Substitutions in a nanobody modelled against alanine--tRNA ligase

The target is alanine--tRNA ligase, the enzyme that attaches alanine to its tRNA, from an unclassified member of the Pelagibacteraceae. The sequence used may represent a single domain.

Target sequence: MLYLEDNYKKEFQTSIIKTIENKIFLKETFFYARSGGQPGDQGTITIENKKLNVIDTVKEEGLFAHIVDQEVNISEGTLISAKILWEKRHRHMRMHTTMHLLCSVLPFYVTGGQIGYEKSRIDFDLGENKYDVQILESQINKLIEEDHMVSYQWITKQELDANPSLVRTLSVQPPNVSGKIRLVKIGEIDLQPCGGTHVKTTKEIKKFKFIKFESKGKQNKRIHFKVED

Starting nanobody (VHH): QVQLVETGGGLVQPGGSLKLSCAASGSTIIRYEMGWYRQAPGKQRELVATMDVLGNTKSEDSVKGRFTISRDNAKNTVYLQMNSLKPEDTAVYYCNAERLFGFPRNYWGQGTQVTVSS

Backbone model:
Amino acid sequence: MLYLEDNYKKEFQTSIIKTIENKIFLKETFFYARSGGQPGDQGTITIENKKLNVIDTVKEEGLFAHIVDQEVNISEGTLISAKILWEKRHRHMRMHTTMHLLCSVLPFYVTGGQIGYEKSRIDFDLGENKYDVQILESQINKLIEEDHMVSYQWITKQELDANPSLVRTLSVQPPNVSGKIRLVKIGEIDLQPCGGTHVKTTKEIKKFKFIKFESKGKQNKRIHFKVED
Amino acid sequence: QVQLVETGGGLVQPGGSLKLSCAASGSTIIRYEMGWYRQAPGKQRELVATMDVLGNTKSEDSVKGRFTISRDNAKNTVYLQMNSLKPEDTAVYYCNAERLFGFPRNYWGQGTQVTVSS
Repeated sequence: MLYLEDNYKKEFQTSIIKTIENKIFLKETFFYARSGGQPGDQGTITIENKKLNVIDTVKEEGLFAHIVDQEVNISEGTLISAKILWEKRHRHMRMHTTMHLLCSVLPFYVTGGQIGYEKSRIDFDLGENKYDVQILESQINKLIEEDHMVSYQWITKQELDANPSLVRTLSVQPPNVSGKIRLVKIGEIDLQPCGGTHVKTTKEIKKFKFIKFESKGKQNKRIHFKVED
Repeated sequence: QVQLVETGGGLVQPGGSLKLSCAASGSTIIRYEMGWYRQAPGKQRELVATMDVLGNTKSEDSVKGRFTISRDNAKNTVYLQMNSLKPEDTAVYYCNAERLFGFPRNYWGQGTQVTVSS
């Protein structure tokens, strides 16, 4: 999962492990595989002069399948250049970091989430709590303007269990990579497990806009939002 | 590091009113769950009222309808309006700022004395 090491690697070169129907498996990839409510990356794979459109990236049997828009039969070891569709990836990163800012101001468990290009949603176990949308929008945009640094650290499962303040989800376990769990740290304002891609600083989000509130059951509330330029 | 300073305590007659202030510095109060607690002589510190980060308030049954927590974000200050005061409200009142997720924080003020006496 090389994207965990560098969220901003947009282009890279590698070799093919195998192809199966419309799926390409690479020796190394910076493409994000669909997980945790974040869509899989799109982009292109170029072999000599031929471009193949990657329309999704998914995890299959411990490997990343780069799904292209046609059937392919390409030899193992073939060198390729890959390019991530950065406009979509970067928008997803802005949305994902915004979700962490929402977690920092809403001290409730997250029960779901989905990142989109135009809009995103995050679900909280708010119970019967009321909120003021204008205050929420102001708080998030203030955190964006303050330009907090986004950084990463790795802990063991034992360290996570010893620090329950880190757990923000009720139903989804954090990704475990070789016995380690990655935390995403946003300045001194948020710290939680996350395997997704994020911006470098909160100002890169630009602007948060609340769209609507939706009830998803007795206690679950859904916040729809977007980011603006 | 958040610092909390309470003011507004004093001596008041039964049935009177007081308004306590809790001025915060070092961080903005809107990021914290704010609370007022009190401790009478020989008793444990007890919760009086809270305001969550969303602005929702709760008051304990013993003070419900008489005490109201509020805030002024521009002054970075939390208030406790105390009406219909009774002798049993006599205590040192403490302001609290708390955050439980990610980077847990728990800050207390030094307290202000409220005495309800004839």

The site includes a helix end and loop at target S104 to Y109, a loop around N129, nearby helical residues Q139 and L143, the segment S165 to R168, and the strands and turn from K185 to L191.

All structures and effects on binding described here are computed, not measured. Each variant is built on the current lead, the best design so far, and compared with it. Substitutions are always in the nanobody, and numbering runs sequentially along each chain instead of following an antibody scheme.

1. Here L100->K, in CDR3, is examined. The starting design has no reliable pose, so no contacts can be assigned to L100. Predicted binding is enhanced, and the variant becomes the current lead. K100 only grazes target S165, too little contact to explain the gain. A charged side chain may simply suit a largely exposed position better than leucine does.

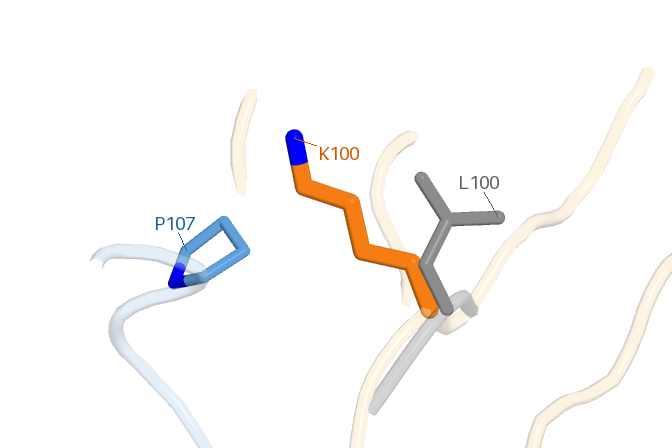
L100->K is shown near target P107, with the old side chain gray, the new one orange and target residues blue, as in all the close-ups. Only one of the repeated predictions is pictured each time, with dashes for its possible hydrogen bonds; the discussion ignores those that don't recur across predictions.

2. The next variant is G55->V/K100->Q/P104->T. G55 in CDR2 has no lasting contact, while in CDR3 K100 grazes target S165 and P104 rests against it. Under these substitutions, predicted affinity goes down, and the lead is kept. The model no longer places the nanobody reliably. Losing proline's rigidity could loosen CDR3, but the three effects cannot be separated.

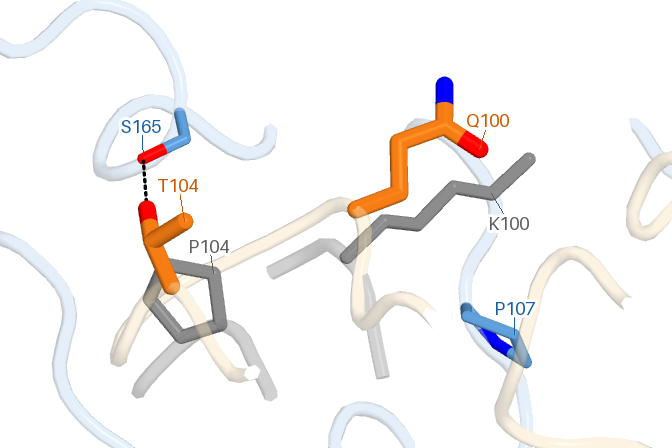
K100->Q/P104->T is shown with target P107 and S165.

3. F103 in CDR3 lies against target K185, E188, D190 and L191. The thing to know about F103->R is that it greatly weakens the predicted interaction, so phenylalanine stays. No dependable pose remains. Arginine might seem a good partner for the two acidic residues, but this patch probably wants a nonpolar surface against the leucine and the aliphatic parts of the charged side chains.

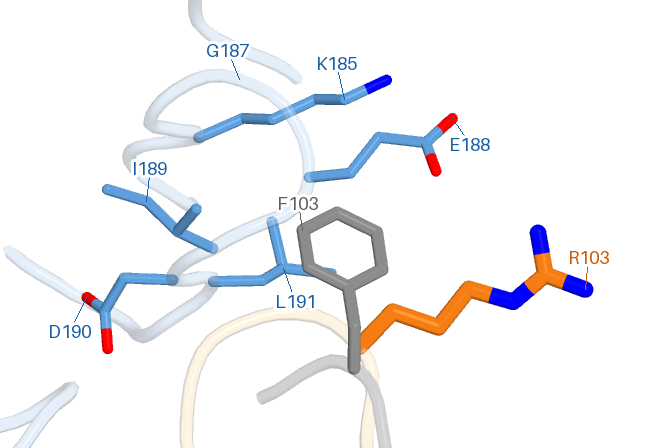
F103->R, laid onto the earlier design's pose, is shown with target K185, G187, E188, I189, D190 and L191.

4. D52->N/G55->M changes two CDR2 residues, neither in steady contact with the target. When it is introduced, predicted binding improves, and both substitutions are carried forward. N52 hydrogen bonds to target N129, while M55 makes no lasting contact. Nanobody L54 now meets target F108, and N56 meets target N129. Meanwhile, nanobody I30 loses its backbone hydrogen bond to target Q139, and R31 and R105 lose salt bridges to target E146 and E188, respectively. Better seating of CDR2 seems to outweigh those losses, though neither substitution is tested alone.

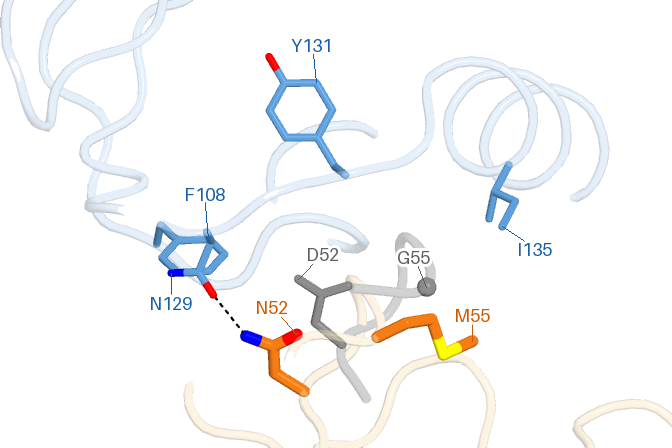
D52->N/G55->M is shown with target F108, N129, Y131 and I135.

5. R31->F/V53->T/F101->M alters all three CDRs. R31 touches target I189, V53 touches target P107, and F101 lies across target P107, F108, Y109 and R168. Its computed binding is judged better, making it the current lead. F31 fills out a mostly nonpolar patch formed by target S104, V105, L143 and I189. T53 keeps valine's contact and adds a hydrogen bond to the target V105 backbone, which its hydroxyl makes possible. M101 keeps the same partners, and nanobody L54 gains contact with target N129. The new packing and hydrogen bond are both plausible contributors.

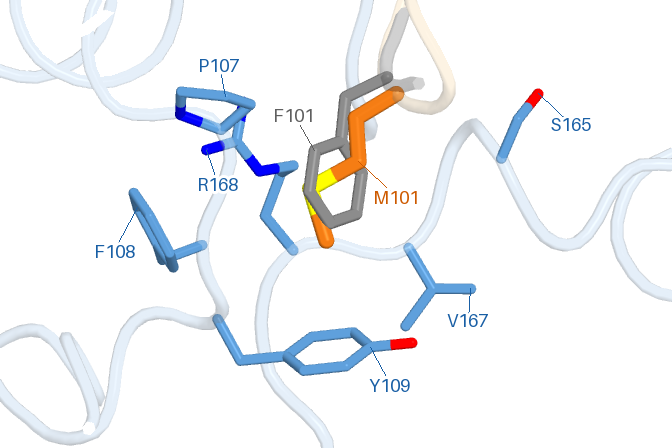
F101->M is shown with target P107, F108, Y109, S165, V167 and R168.

6. In M55->G/M101->F/P104->A, M55 starts with no stable contact, M101 covers target P107 to Y109 and R168, and P104 rests on target S165. Honestly, this variant looks like a step backward in the model, and it is dropped. G55 also makes no stable contact, F101 has methionine's partners, and A104 hardly reaches target S165. Nanobody R99 gains a hydrogen bond to the target E188 backbone, while L54 leaves target N129. Poorer support at position 104 may matter, but either reversion could also contribute.

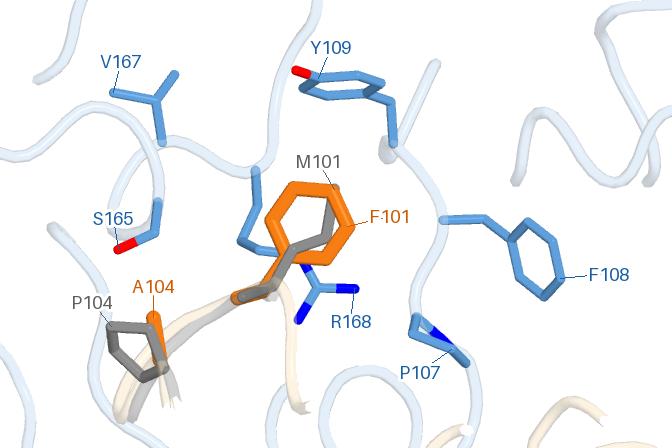
M101->F/P104->A is shown with target P107, F108, Y109, S165, V167 and R168.

7. Here R105->G is examined, at a CDR3 position that now only brushes target E188. Modelled binding is enhanced, and this becomes the current lead. G105 has no steady contact, so the contacts do not account for the gain. Glycine may let the loop bend more comfortably, or remove a long side chain that was contributing little.

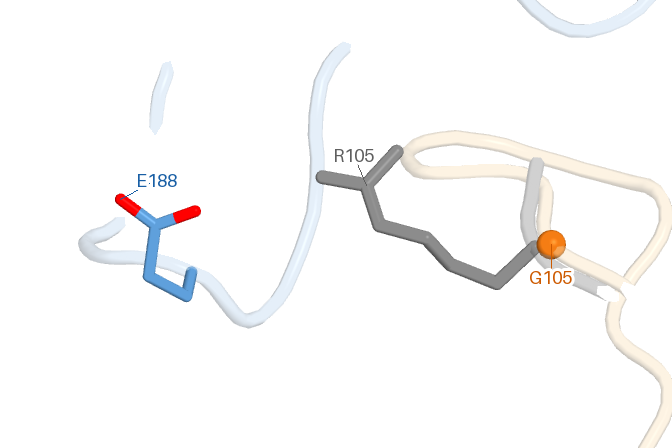
R105->G is shown with target E188.

8. T53->G/R99->K replaces two hydrogen-bonding residues. T53 bonds to the target V105 backbone and touches target P107, and R99 in CDR3 bonds to the target I189 backbone. Under this pair, expected affinity falls sharply, and the lead stands. G53 merely skims target Q139 and K99 skims target I189, although nanobody N56 gains packing against target K130. Both original bonds are gone. Lysine keeps the charge but may lack the reach and geometry of arginine's guanidinium group.

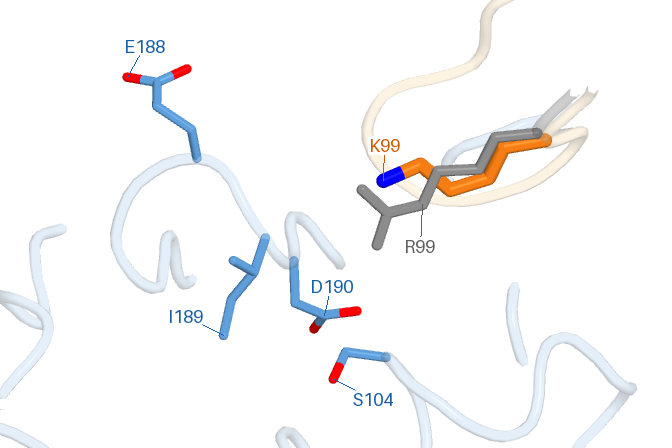
R99->K is shown with target S104, E188, I189 and D190.

9. R99->T changes only the arginine that bonds to the target I189 backbone. This substitution greatly weakens the predicted interaction and is discarded. T99 makes no lasting contact. Nanobody G102 gains a backbone hydrogen bond to target S165, while P104 loses its packing there. This isolated change shows that the model depends on R99, probably because a long donor is needed to reach the target backbone.

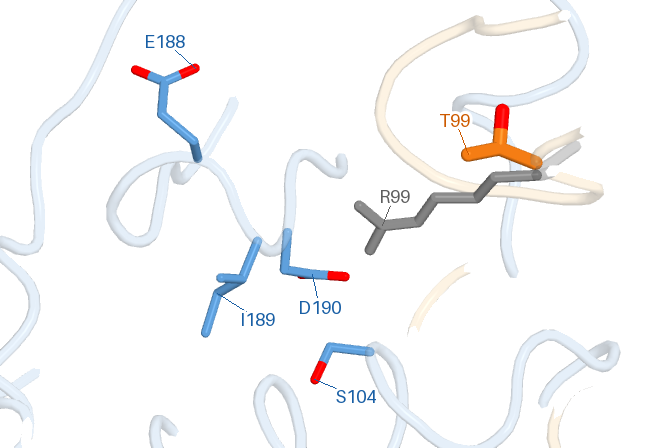
R99->T is shown with target S104, E188, I189 and D190.

10. F31->H/L54->Y/F103->L changes three packing residues. F31 sits on target S104, V105, L143 and I189; L54 on target L106, F108, K130 and Y131; and F103 on target K185 and E188 to L191. When these substitutions enter the lead, predicted binding declines steeply, so none is kept. H31 hydrogen bonds to target S104 but leaves V105. Y54 bonds to target N129 and reaches P107 but leaves K130, and L103 no longer reaches target K185. Nanobody I30 and T53 gain contacts with target Q139, but N52 and N56 lose their bond and packing, respectively, with target N129, and T53 leaves target P107. The added polar contacts apparently cannot repay the disturbed fit.

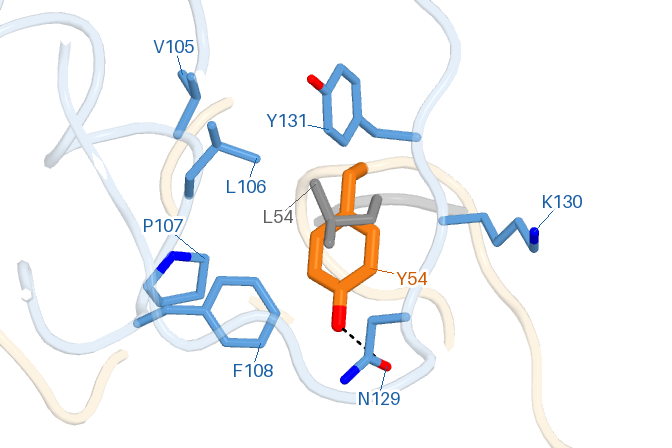
L54->Y is shown with target V105 to F108 and N129 to Y131.

11. T53->H/P104->I replaces the threonine that engages target V105 and P107 and the proline beside target S165. Its computed binding is judged far worse, and the lead is unchanged. H53 still touches target P107 but loses the hydrogen bond. I104 still touches target S165, and nanobody R99 gains a bond to the target E188 backbone. Since the packing partners survive, the missing threonine bond or the loss of proline's constraint is a likely cause.

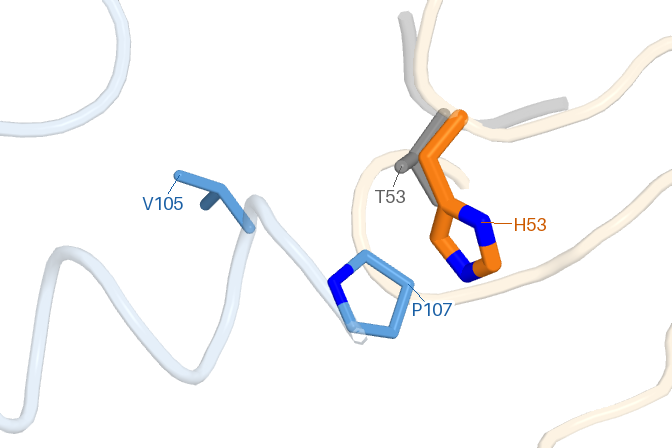
T53->H is shown with target V105 and P107.

12. In N52->D/L54->G/R99->N, the outgoing residues supply a hydrogen bond to target N129, packing around target L106 and Y131, and a bond to the target I189 backbone, respectively. This variant looks like a large step backward in the prediction and is set aside. It has no trustworthy pose. Glycine offers no side chain for packing, and asparagine at 99 is probably too short, as threonine appears to be. The share due to D52 is unknown.

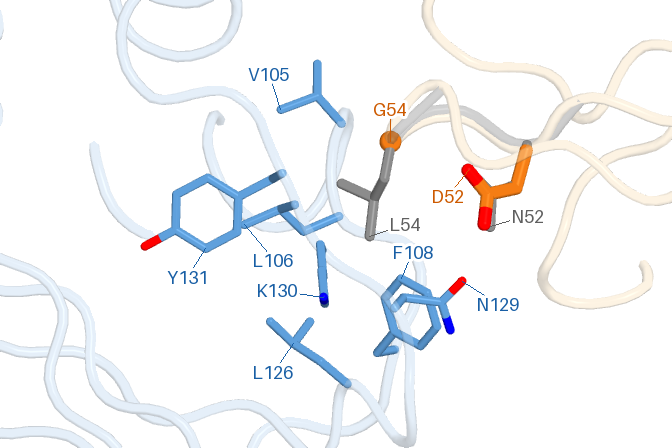
N52->D/L54->G, laid onto the earlier design's pose, is shown with target V105, L106, F108, L126 and N129 to Y131.

13. Here F31->Y/L54->E/N56->F is examined. F31 and L54 occupy their largely nonpolar patches, while N56 in CDR2 touches target N129 and bonds to the target K130 backbone. Predicted binding is greatly diminished, and the lead is retained. Y31 keeps only target I189. E54 holds target L106, F108 and Y131 but loses K130, and F56 lies against target E128 and N129 without the hydrogen bond. Polarity seems misplaced here, with a hydroxyl and a charge added to hydrophobic positions and a bonding amide removed.

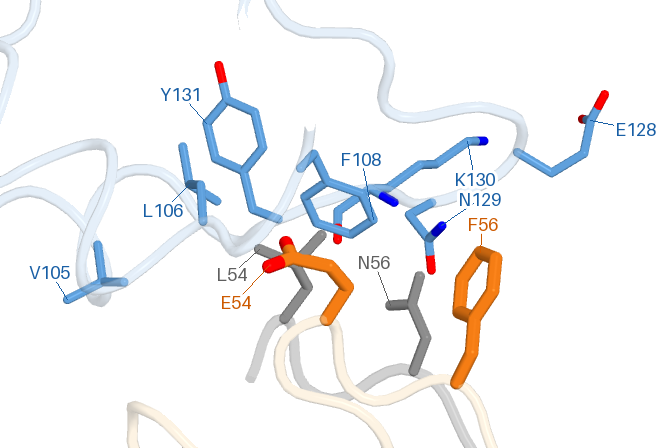
L54->E/N56->F is shown with target V105, L106, F108 and E128 to Y131.

14. F31->R/N56->D/K100->V replaces the ring beside target V105 and L143, the amide bonded to target K130, and the lysine grazing target S165. Under it, modelled affinity drops a long way, and it is not adopted. No reliable pose emerges. Arginine is likely a poor match for the nonpolar patch, aspartate cannot donate a side-chain hydrogen bond, and valine makes position 100 hydrophobic again. Any of these could contribute.

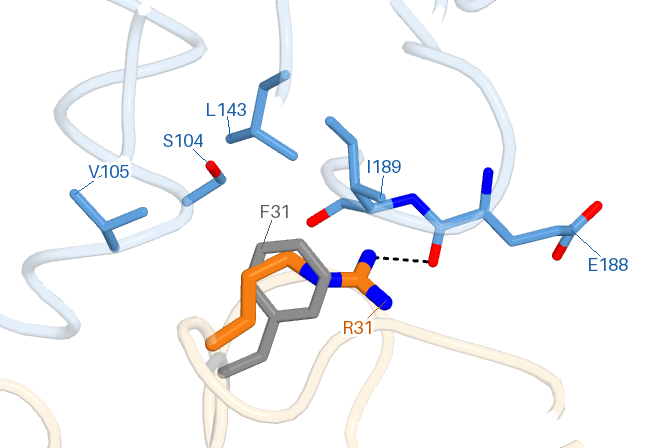
F31->R is shown with target S104, V105, L143, E188 and I189.

15. L54->Q/G102->M changes the leucine against target L106, F108, K130 and Y131, and a CDR3 glycine bonded backbone to backbone with target S165. The pair greatly weakens the predicted interaction, so the lead stays. Q54 hydrogen bonds to target Q139 and the V105 backbone but leaves F108 and K130. M102 keeps the backbone bond and adds packing on target S104, R168, D190 and L191, while nanobody N56 gains packing on target K130. The added contacts do not explain the decline. Burying a polar amide or crowding the glycine position may be costly.

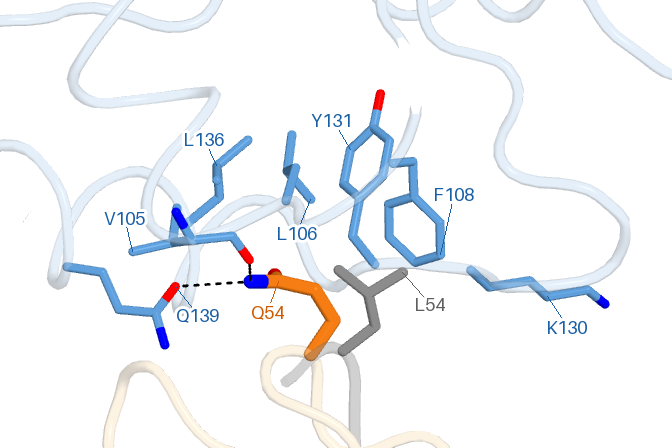
L54->Q is shown with target V105, L106, F108, K130, Y131, L136 and Q139.

The best design overall is variant 7, which carries R31->F/D52->N/V53->T/G55->M/L100->K/F101->M/R105->G. It is predicted to bind far better than the start, and its interface is modelled with confidence.

Final nanobody: QVQLVETGGGLVQPGGSLKLSCAASGSTIIFYEMGWYRQAPGKQRELVATMNTLMNTKSEDSVKGRFTISRDNAKNTVYLQMNSLKPEDTAVYYCNAERKMGFPGNYWGQGTQVTVSS

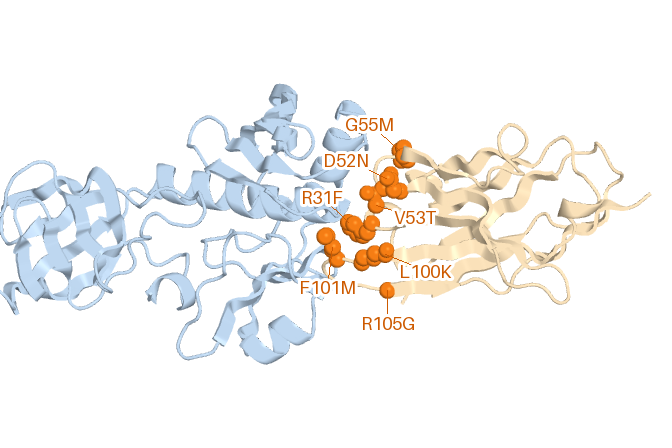
The whole final complex is shown with the target pale blue, the nanobody pale orange and the side chains that differ from the start as orange spheres.

Against this target, the predictions favor hydrophobic side chains on four patches: F31 at target V105, L143 and I189; L54 at target L106, F108 and Y131; M101 across target P107 to Y109 and R168; and F103 at target K185 to L191. Around these they favor well-placed hydrogen bonds, mostly to the target backbone: T53 to target V105, N56 to target K130, R99 to target I189 and the G102 backbone to target S165, with N52 engaging target N129. Proline is preferred at 104. K100, G105 and M55 accompany gains with little or no direct contact.

The predictions argue against polar or charged replacements at nanobody positions 31, 54 and 103, shorter side chains at 99, and giving up the bonding groups at 53 and 56. Among the interface residues, the evidence is firmest for R99 and F103, which are changed alone, while the rest comes from combined substitutions. Extra contacts or nearby opposite charges do not by themselves promise better predicted binding.